# Reshaping an antibody's interface with a bacterial ABM domain

The target, an ABM domain-containing protein from candidate-phylum bacteria: MYAHVNVWCLTDQGAAWKDDAACTVAAALQSQPGFRSYTLVRTGEWEVVAITVFESKAELDAALAAIAPLVREAVTPLAEGVIERRAGAVLFHVTAYMGGHEMAPQAPRTFGASRHSRDAPR

The starting antibody Fv, heavy and light variable domains: VH: DVQLKQSGSSLVQPSQSLSVTCTVSGFSHDVHVDHWVRQSPGKGLEWLGVIYDDDGTKYNAAFISRLSITKDNSKSQVFFKMNSLQARDTAIYYCARKDLLLRDIQGMYYWGQGTSVTVSS VL: DIQVTQTPSSLSASLGGKVTITCKTSQDVKKSIAWYQHKPGKGPRLLIHYADRLLPGIPSRFSGSGSGRDYSFSISNLEPEDIATYYCLQRFNGYTFGGGTKLEIK

Co-folded model of the target and the binder:
Amino acid sequence: MYAHVNVWCLTDQGAAWKDDAACTVAAALQSQPGFRSYTLVRTGEWEVVAITVFESKAELDAALAAIAPLVREAVTPLAEGVIERRAGAVLFHVTAYMGGHEMAPQAPRTFGASRHSRDAPR
Amino acid sequence: DVQLKQSGSSLVQPSQSLSVTCTVSGFSHDVHVDHWVRQSPGKGLEWLGVIYDDDGTKYNAAFISRLSITKDNSKSQVFFKMNSLQARDTAIYYCARKDLLLRDIQGMYYWGQGTSVTVSS
Amino acid sequence: DIQVTQTPSSLSASLGGKVTITCKTSQDVKKSIAWYQHKPGKGPRLLIHYADRLLPGIPSRFSGSGSGRDYSFSISNLEPEDIATYYCLQRFNGYTFGGGTKLEIK
């Protein structure tokens, strides 16, 4: 697994965040091969940290290139820019799991998101 | 110290284009957003447009068909172009920069000295 | 587009006095109002952002307040250096300046 960790500076409209432009970005990411998770963390009054995880670096790079115009249009009124960009291999990824025993391979998830798109192989 | 130095004053004939270059010194990173604002007789300050860190732009709807804002971070320069100038476009044009690393300041903090533009009638 | 109405268009006041300038917006701008000072021959100066937050180095005799659609800016203890034109700017959706207020000392 491979992640981007980006720190976004918000506009005042973005800081008043009550609506789900994040859902638009998440849906676009979920449609891409290798998607694992997308998390937004409010870290300051005009600041969010976006954490995006894919199965591989190649899939993450391809996904971001494919959705860049959509993401730009969706975030332009909410964000002024990215003030820090970090990326790297994921060393550990553990999610809460509600079912019975799930053996290694699988499983799955930050809720809502630890699945491939319907068209992607598992 | 951060300084925004604008290209000098111009006299422009009607229907011609205006180009202004804003050169920034004392600014050591590329994490910024740049605005253009004008002050005209009778209207005061008027926001014209903005260029973001990723080169995306947004323009005032009244000017969108005539404006182009671009930049070259390797030269620390921001470029303003406006086409089809008329007498009502006579104004002082300003560049302004918001430093995104100043996370507690929400506004255009650094300003150029202004470029006086006169459109002959 | 968000309309901004700034009043008054001009003020005349005495040294040591207090003045108040008002901005009204056509819709709720969630305190996304900045106040600028503009003197001839210079670029505008940002005084206040987010309705009531002073920039570093701005004297406390400058103040801002308001919410929703109604915002105010005040200068107390007026000094000769305060002679300028003052503008509000909404930056919630797009960027719209008020019409300005020219302050003179009588």

The site is rich in acids. It includes the target's Asp12 and Gln13 on a helix, Glu45 and Trp46 in a loop, Glu47 on a strand, and another strand running from Glu80 through Ile83. Antibody residues are labelled heavy or light and numbered sequentially along each chain.

All structures and binding effects here are model predictions, and experiments might show something different. Each round modifies the reference, the best design so far.

## Around the target's Trp46, Asp12 and Gln13

Round 1 changes heavy Gln106 to Ile and light His49 to Met, and computed binding goes down. Ile106 lies against the target's Trp46 as Gln did, while Met49 loses the histidine's faint contact with that ring. Heavy Val33 also leaves the target's Glu80. Neither replacement can be blamed separately.

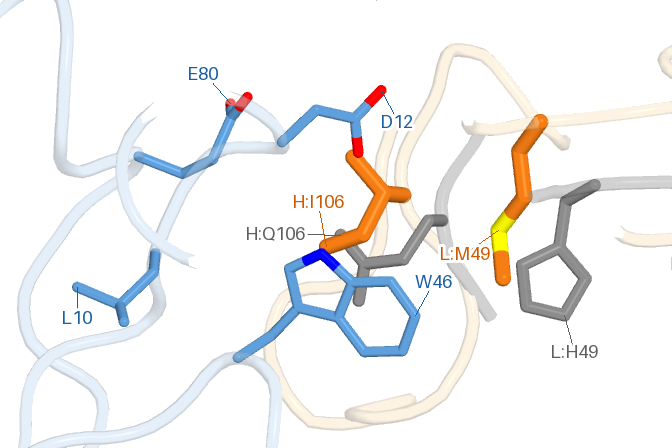
Heavy Gln106 to Ile and light His49 to Met near Asp12, Trp46 and Glu80, with old side chains gray, new ones orange and target residues blue. Each close-up shows one of several predicted models, with close polar atoms joined by dashes; the text goes by what most predictions agree on, which may be fewer bonds.

In round 2, light Ser32 to Gln and light Tyr50 to Phe send computed binding sharply down. Ser32 hydrogen-bonds to the target's Asp12 in the reference, and Tyr50 rests on its Trp46. The variant yields no reliable pose, so its contacts cannot be read.

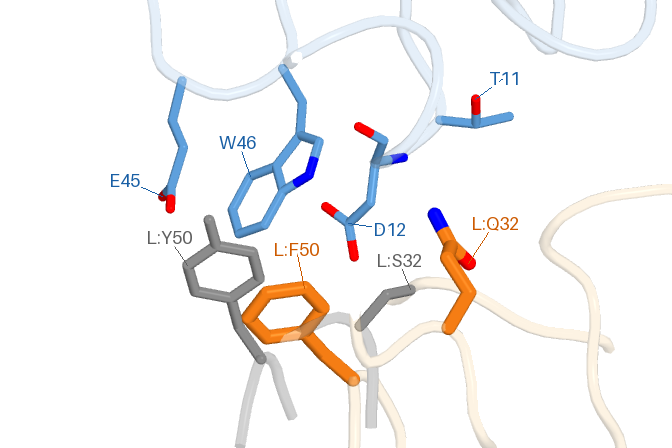
Light Ser32 to Gln and Tyr50 to Phe, with the target's Asp12, Glu45 and Trp46.

Round 3 takes light Phe92 to Trp, and computed binding goes up. Phe already lies against the target's Asp12 and Gln13. Trp keeps both contacts, reaches Ala16 and adds a backbone hydrogen bond with Gln13. The larger ring probably covers the helix more fully. This design becomes the reference.

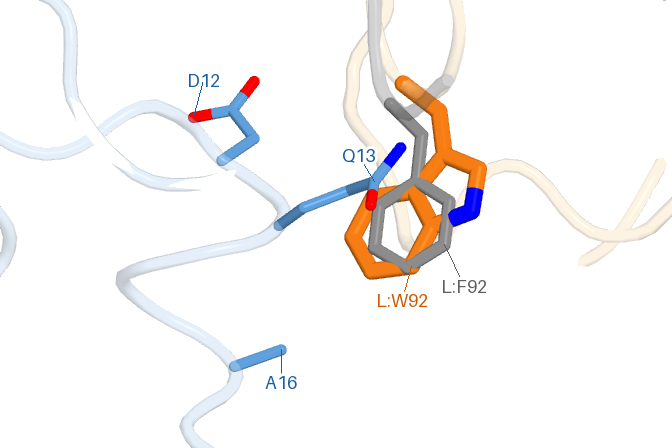
Light Phe92 to Trp beside the target's Asp12, Gln13 and Ala16.

Next door, round 4 changes light Asn93 to Thr, leaving computed binding about level. Thr hydrogen-bonds to the target's Gln13, which Asn only grazes. Such a bond may merely replace one with water, and Asn stays.

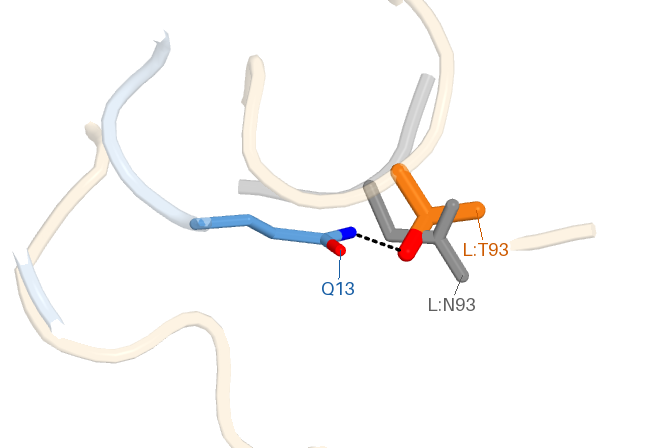
Light Asn93 to Thr beside the target's Gln13.

With heavy Asp104 to Ser and light Arg91 to Ser in round 5, computed binding falls. Position 104 only brushes the target's Trp46 either way. Arg91, however, forms salt bridges to the target's Asp12 and Glu80, and Ser makes neither. That loss is the likelier cause, though the pair cannot prove it.

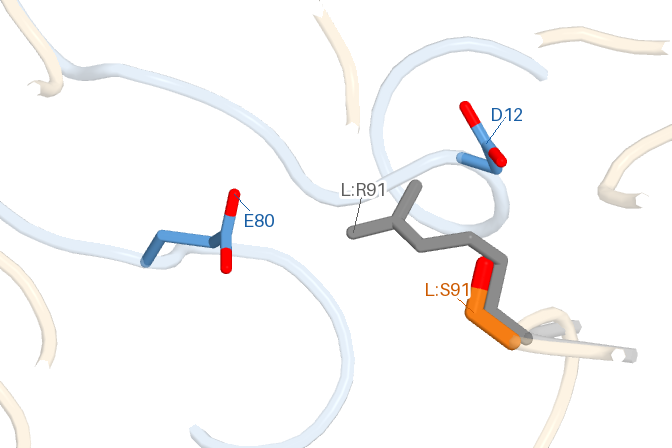
Light Arg91 to Ser, with the target's Asp12 and Glu80.

Round 6 combines light Ser32 to Lys with light Tyr50 to Arg, and computed binding drops steeply. Positive charges might seem suited to this acidic surface, but they replace a small hydrogen-bond partner of the target's Asp12 and a ring touching Asp12 and Trp46. No dependable pose emerges to show what happens instead.

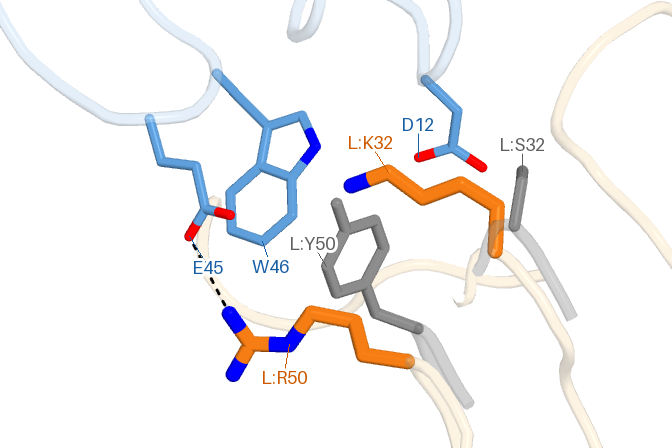
Light Ser32 to Lys and Tyr50 to Arg, with the target's Asp12, Glu45 and Trp46.

Heavy Arg103 to Trp and heavy Gln106 to Ile make up round 7, where computed binding goes far down. Trp103 spreads over the target's Gly44, Trp46, Glu47 and Ile83, but trades the salt bridge to Glu47 for a hydrogen bond. Ile106 stays on Trp46, and heavy Leu101 loses Ile83. The extra surface apparently cannot repay these losses, though either replacement may contribute.

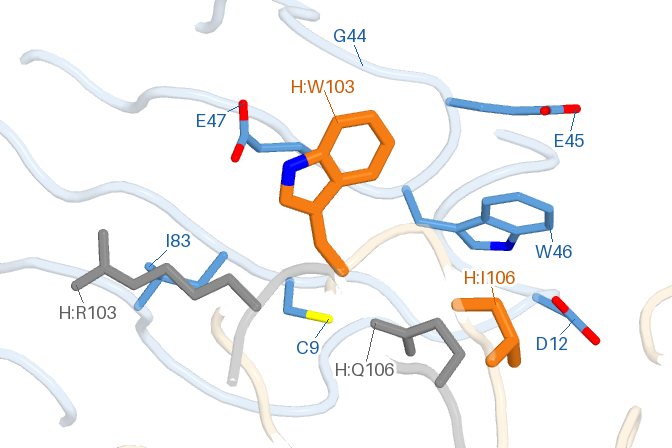
Heavy Arg103 to Trp and Gln106 to Ile, with the target's Trp46, Glu47 and Ile83.

Round 8 changes light Ser32 to Arg alone, and computed binding plunges. Arg forms a salt bridge to the target's Asp12 in place of the hydrogen bond, but light Arg91 loses its bridge to Glu80. All three longer residues tried at 32 accompany large falls, suggesting limited room, although only this round isolates the position.

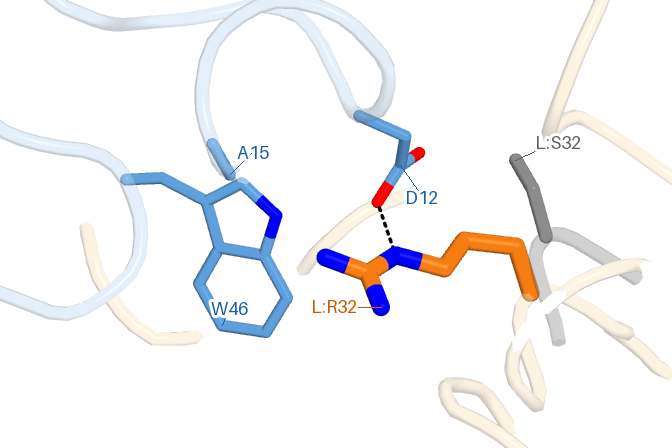
Light Ser32 to Arg, with the target's Asp12, Ala15 and Trp46.

Computed binding goes down when round 9 takes light Trp92 to Tyr. Tyr keeps only the packing against the target's Gln13, giving up Asp12, Ala16 and the backbone hydrogen bond. As with Phe, a single ring seems to cover too little of the helix.

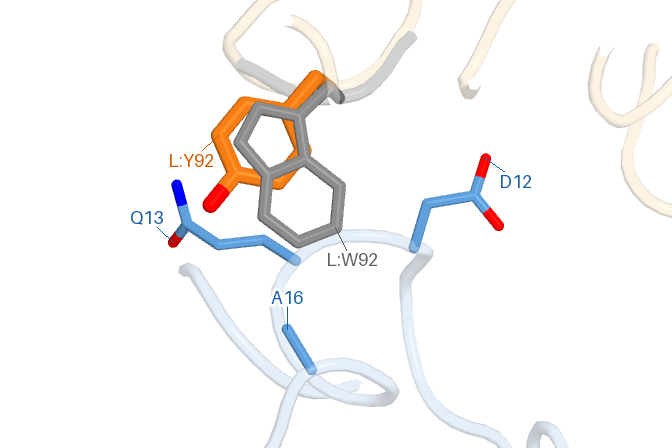
Light Trp92 to Tyr beside the target's Asp12, Gln13 and Ala16.

Round 10, light Arg91 to Leu, lowers computed binding. Both salt bridges, to the target's Asp12 and Glu80, disappear, and a new contact between light His49 and the target's Trp46 does not compensate. Together with the Ser variant, this suggests that position 91 needs a long, positive side chain.

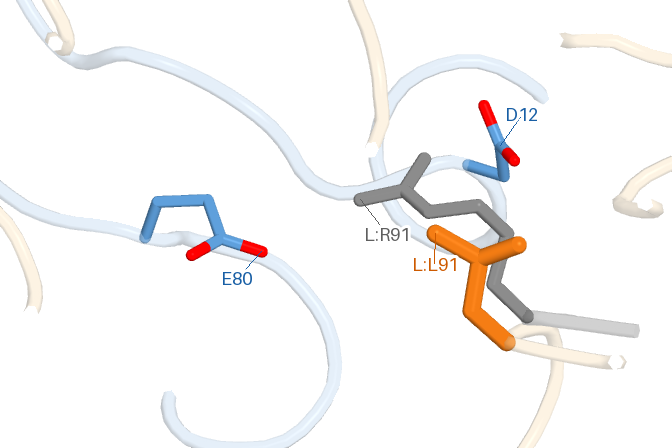
Light Arg91 to Leu, with the target's Asp12 and Glu80.

## The Glu80 strand and the flanks of the site

In round 11, heavy Val33 to Tyr takes computed binding far down. Val barely reaches the target's Glu80 in the current reference, whereas Tyr packs against it and hydrogen-bonds to the backbone of Glu80 and Gly81. Yet heavy Asp53, Asp54 and Leu100 lose their respective contacts with the target's Val82, Arg72 and Gly81. The bulky ring probably makes its bonds by displacing its neighbours.

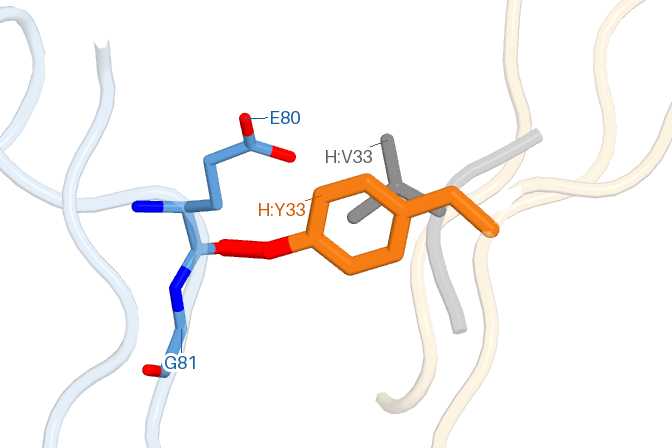
Heavy Val33 to Tyr beside the target's Glu80 and Gly81.

Round 12 pairs heavy Lys98 to Glu with heavy Leu101 to Phe, and computed binding falls heavily. Phe101 touches the target's Ile83 as Leu did, but position 98 goes from a salt bridge with Glu80 to a like charge beside it. Heavy Asp53 also loses its bond to the target's Val82, and light Arg91 its bridge to Asp12. Repulsion is a plausible cause, though it is not tested alone.

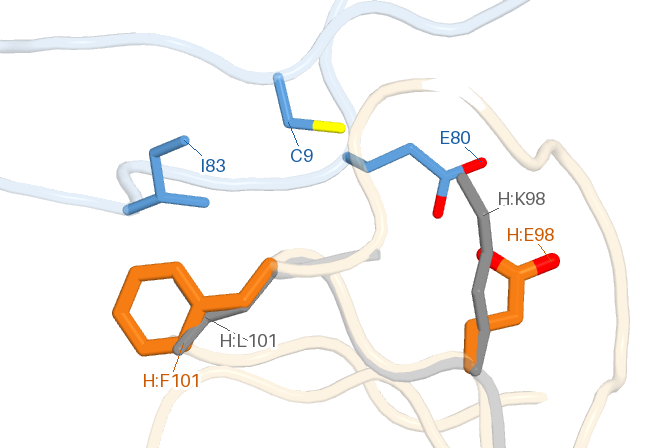
Heavy Lys98 to Glu and Leu101 to Phe, with the target's Cys9, Glu80 and Ile83.

Light Arg53 to Met, in round 13, brings computed binding down. The salt bridge to the target's Glu45 vanishes, while Met53 and light His49 settle against its Trp46. The charge pair appears to be worth more than this added packing.

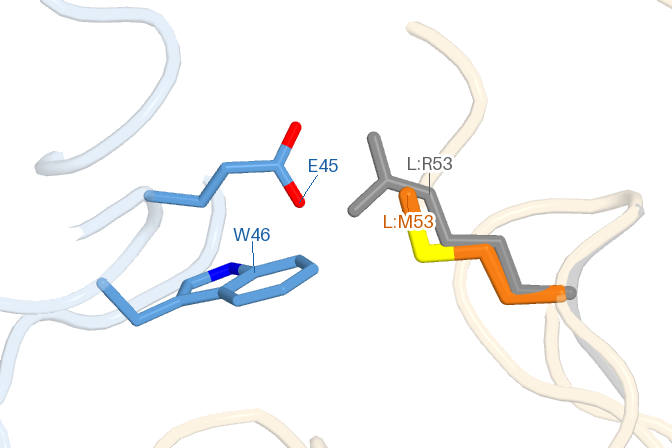
Light Arg53 to Met near the target's Glu45 and Trp46, with the old binder laid onto the new pose.

Round 14 changes heavy Gly56 to Asn, and computed binding hardly moves. Both residues only skim the target's Arg72, consistent with a position at the rim. The reference keeps Gly.

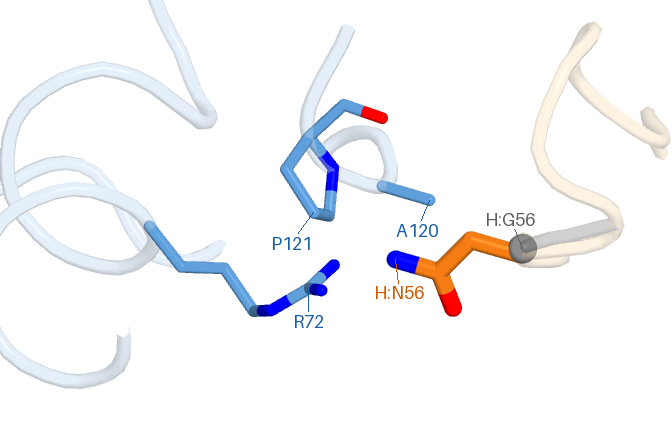
Heavy Gly56 to Asn with the target's Arg72, Ala120 and Pro121, the old binder laid onto the new pose.

After heavy Asp53 to Arg in round 15, computed binding is essentially unchanged. The hydrogen bond to the backbone of the target's Val82 survives the charge reversal, although heavy Leu100 slips off Gly81. That bond may matter more than the sign of the charge. Asp is retained.

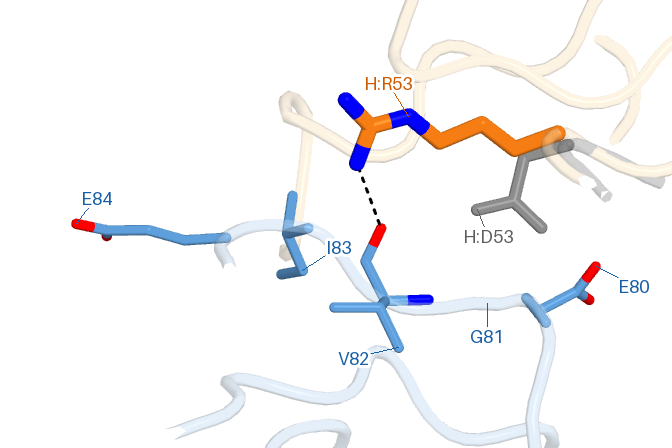
Heavy Asp53 to Arg beside the target's strand from Glu80 to Glu84.

Round 16 changes heavy Asp53 to Tyr and heavy Leu100 to Gln, and computed binding sinks a long way. Tyr53 loses the bond to the target's Val82, and heavy Asp54 loses its salt bridge to Arg72. Leu100 covers the target's Cys9, Glu80 and Gly81; Gln instead touches Cys9 and Ile83 and hydrogen-bonds to the Glu80 backbone. A loosened hold on this strand could explain the fall, with either replacement contributing.

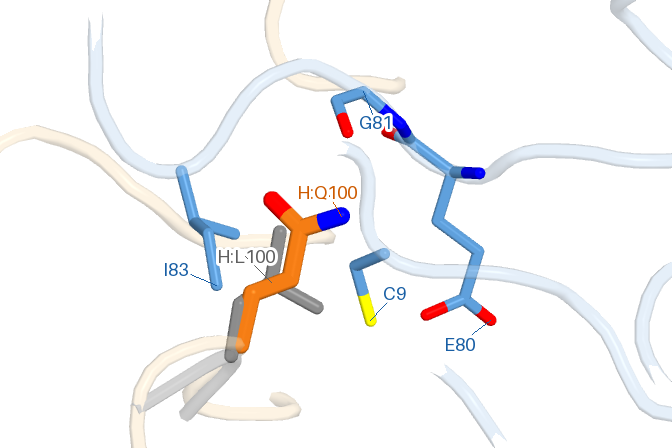
Heavy Leu100 to Gln, with the target's Cys9, Glu80, Gly81 and Ile83.

In round 17, heavy Val31 to Ala and heavy Gln106 to Arg raise computed binding. Ala31 largely gives up the packing on the target's Ile83. Arg106 keeps the Trp46 contact and adds salt bridges to Asp12 and Glu80, plus a hydrogen bond to the backbone of Leu10. Heavy Asp53 gains contact with the target's Gly81, and heavy Arg103 with Cys9 and Trp46. Arg106 is the likelier source of the gain, reaching acids that neither Gln nor Ile bridges, but it is not tested alone. Both replacements enter the reference.

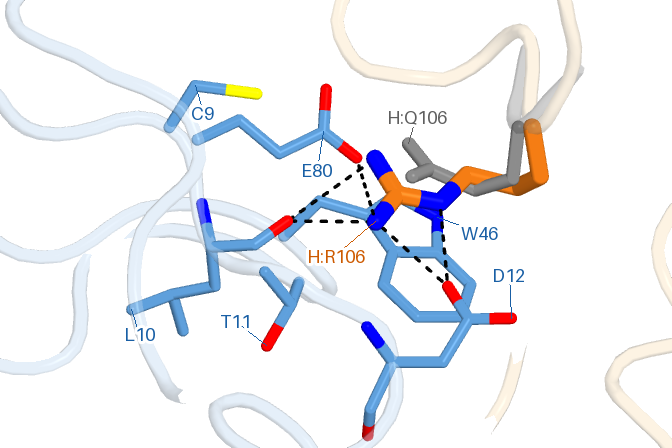
Heavy Gln106 to Arg among the target's Leu10, Asp12, Trp46 and Glu80.

## The assembled interface

The best design carries light Phe92 to Trp, heavy Val31 to Ala and heavy Gln106 to Arg. Its computed binding is far above that of the start, and its interface is predicted with confidence.

Its sequence: VH: DVQLKQSGSSLVQPSQSLSVTCTVSGFSHDAHVDHWVRQSPGKGLEWLGVIYDDDGTKYNAAFISRLSITKDNSKSQVFFKMNSLQARDTAIYYCARKDLLLRDIRGMYYWGQGTSVTVSS VL: DIQVTQTPSSLSASLGGKVTITCKTSQDVKKSIAWYQHKPGKGPRLLIHYADRLLPGIPSRFSGSGSGRDYSFSISNLEPEDIATYYCLQRWNGYTFGGGTKLEIK

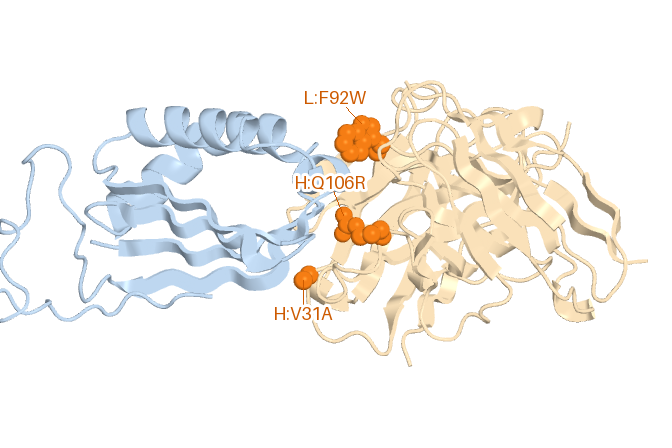
The final complex, with the target pale blue, the antibody pale orange and side chains that differ from the start as orange spheres.

The predictions favor well-placed positive side chains facing this target's acids: light Arg91 and heavy Arg106 at Asp12 and Glu80, heavy Lys98 at Glu80, heavy Arg103 at Glu47, and light Arg53 at Glu45. They also favor a broad ring, light Trp92, over the helix at Asp12, Gln13 and Ala16. The best design keeps light Tyr50 on the target's Trp46, nonpolar heavy Leu100 over Cys9 and Gly81, a hydrogen bond from heavy 53 to the Val82 backbone, and heavy Asp54 paired with Arg72.

The same predictions argue for keeping light 32 small and polar and heavy 33 compact. They disfavor an acid beside the target's Glu80, exchanging salt bridges for nonpolar packing, and new contacts that cost neighbouring residues their own.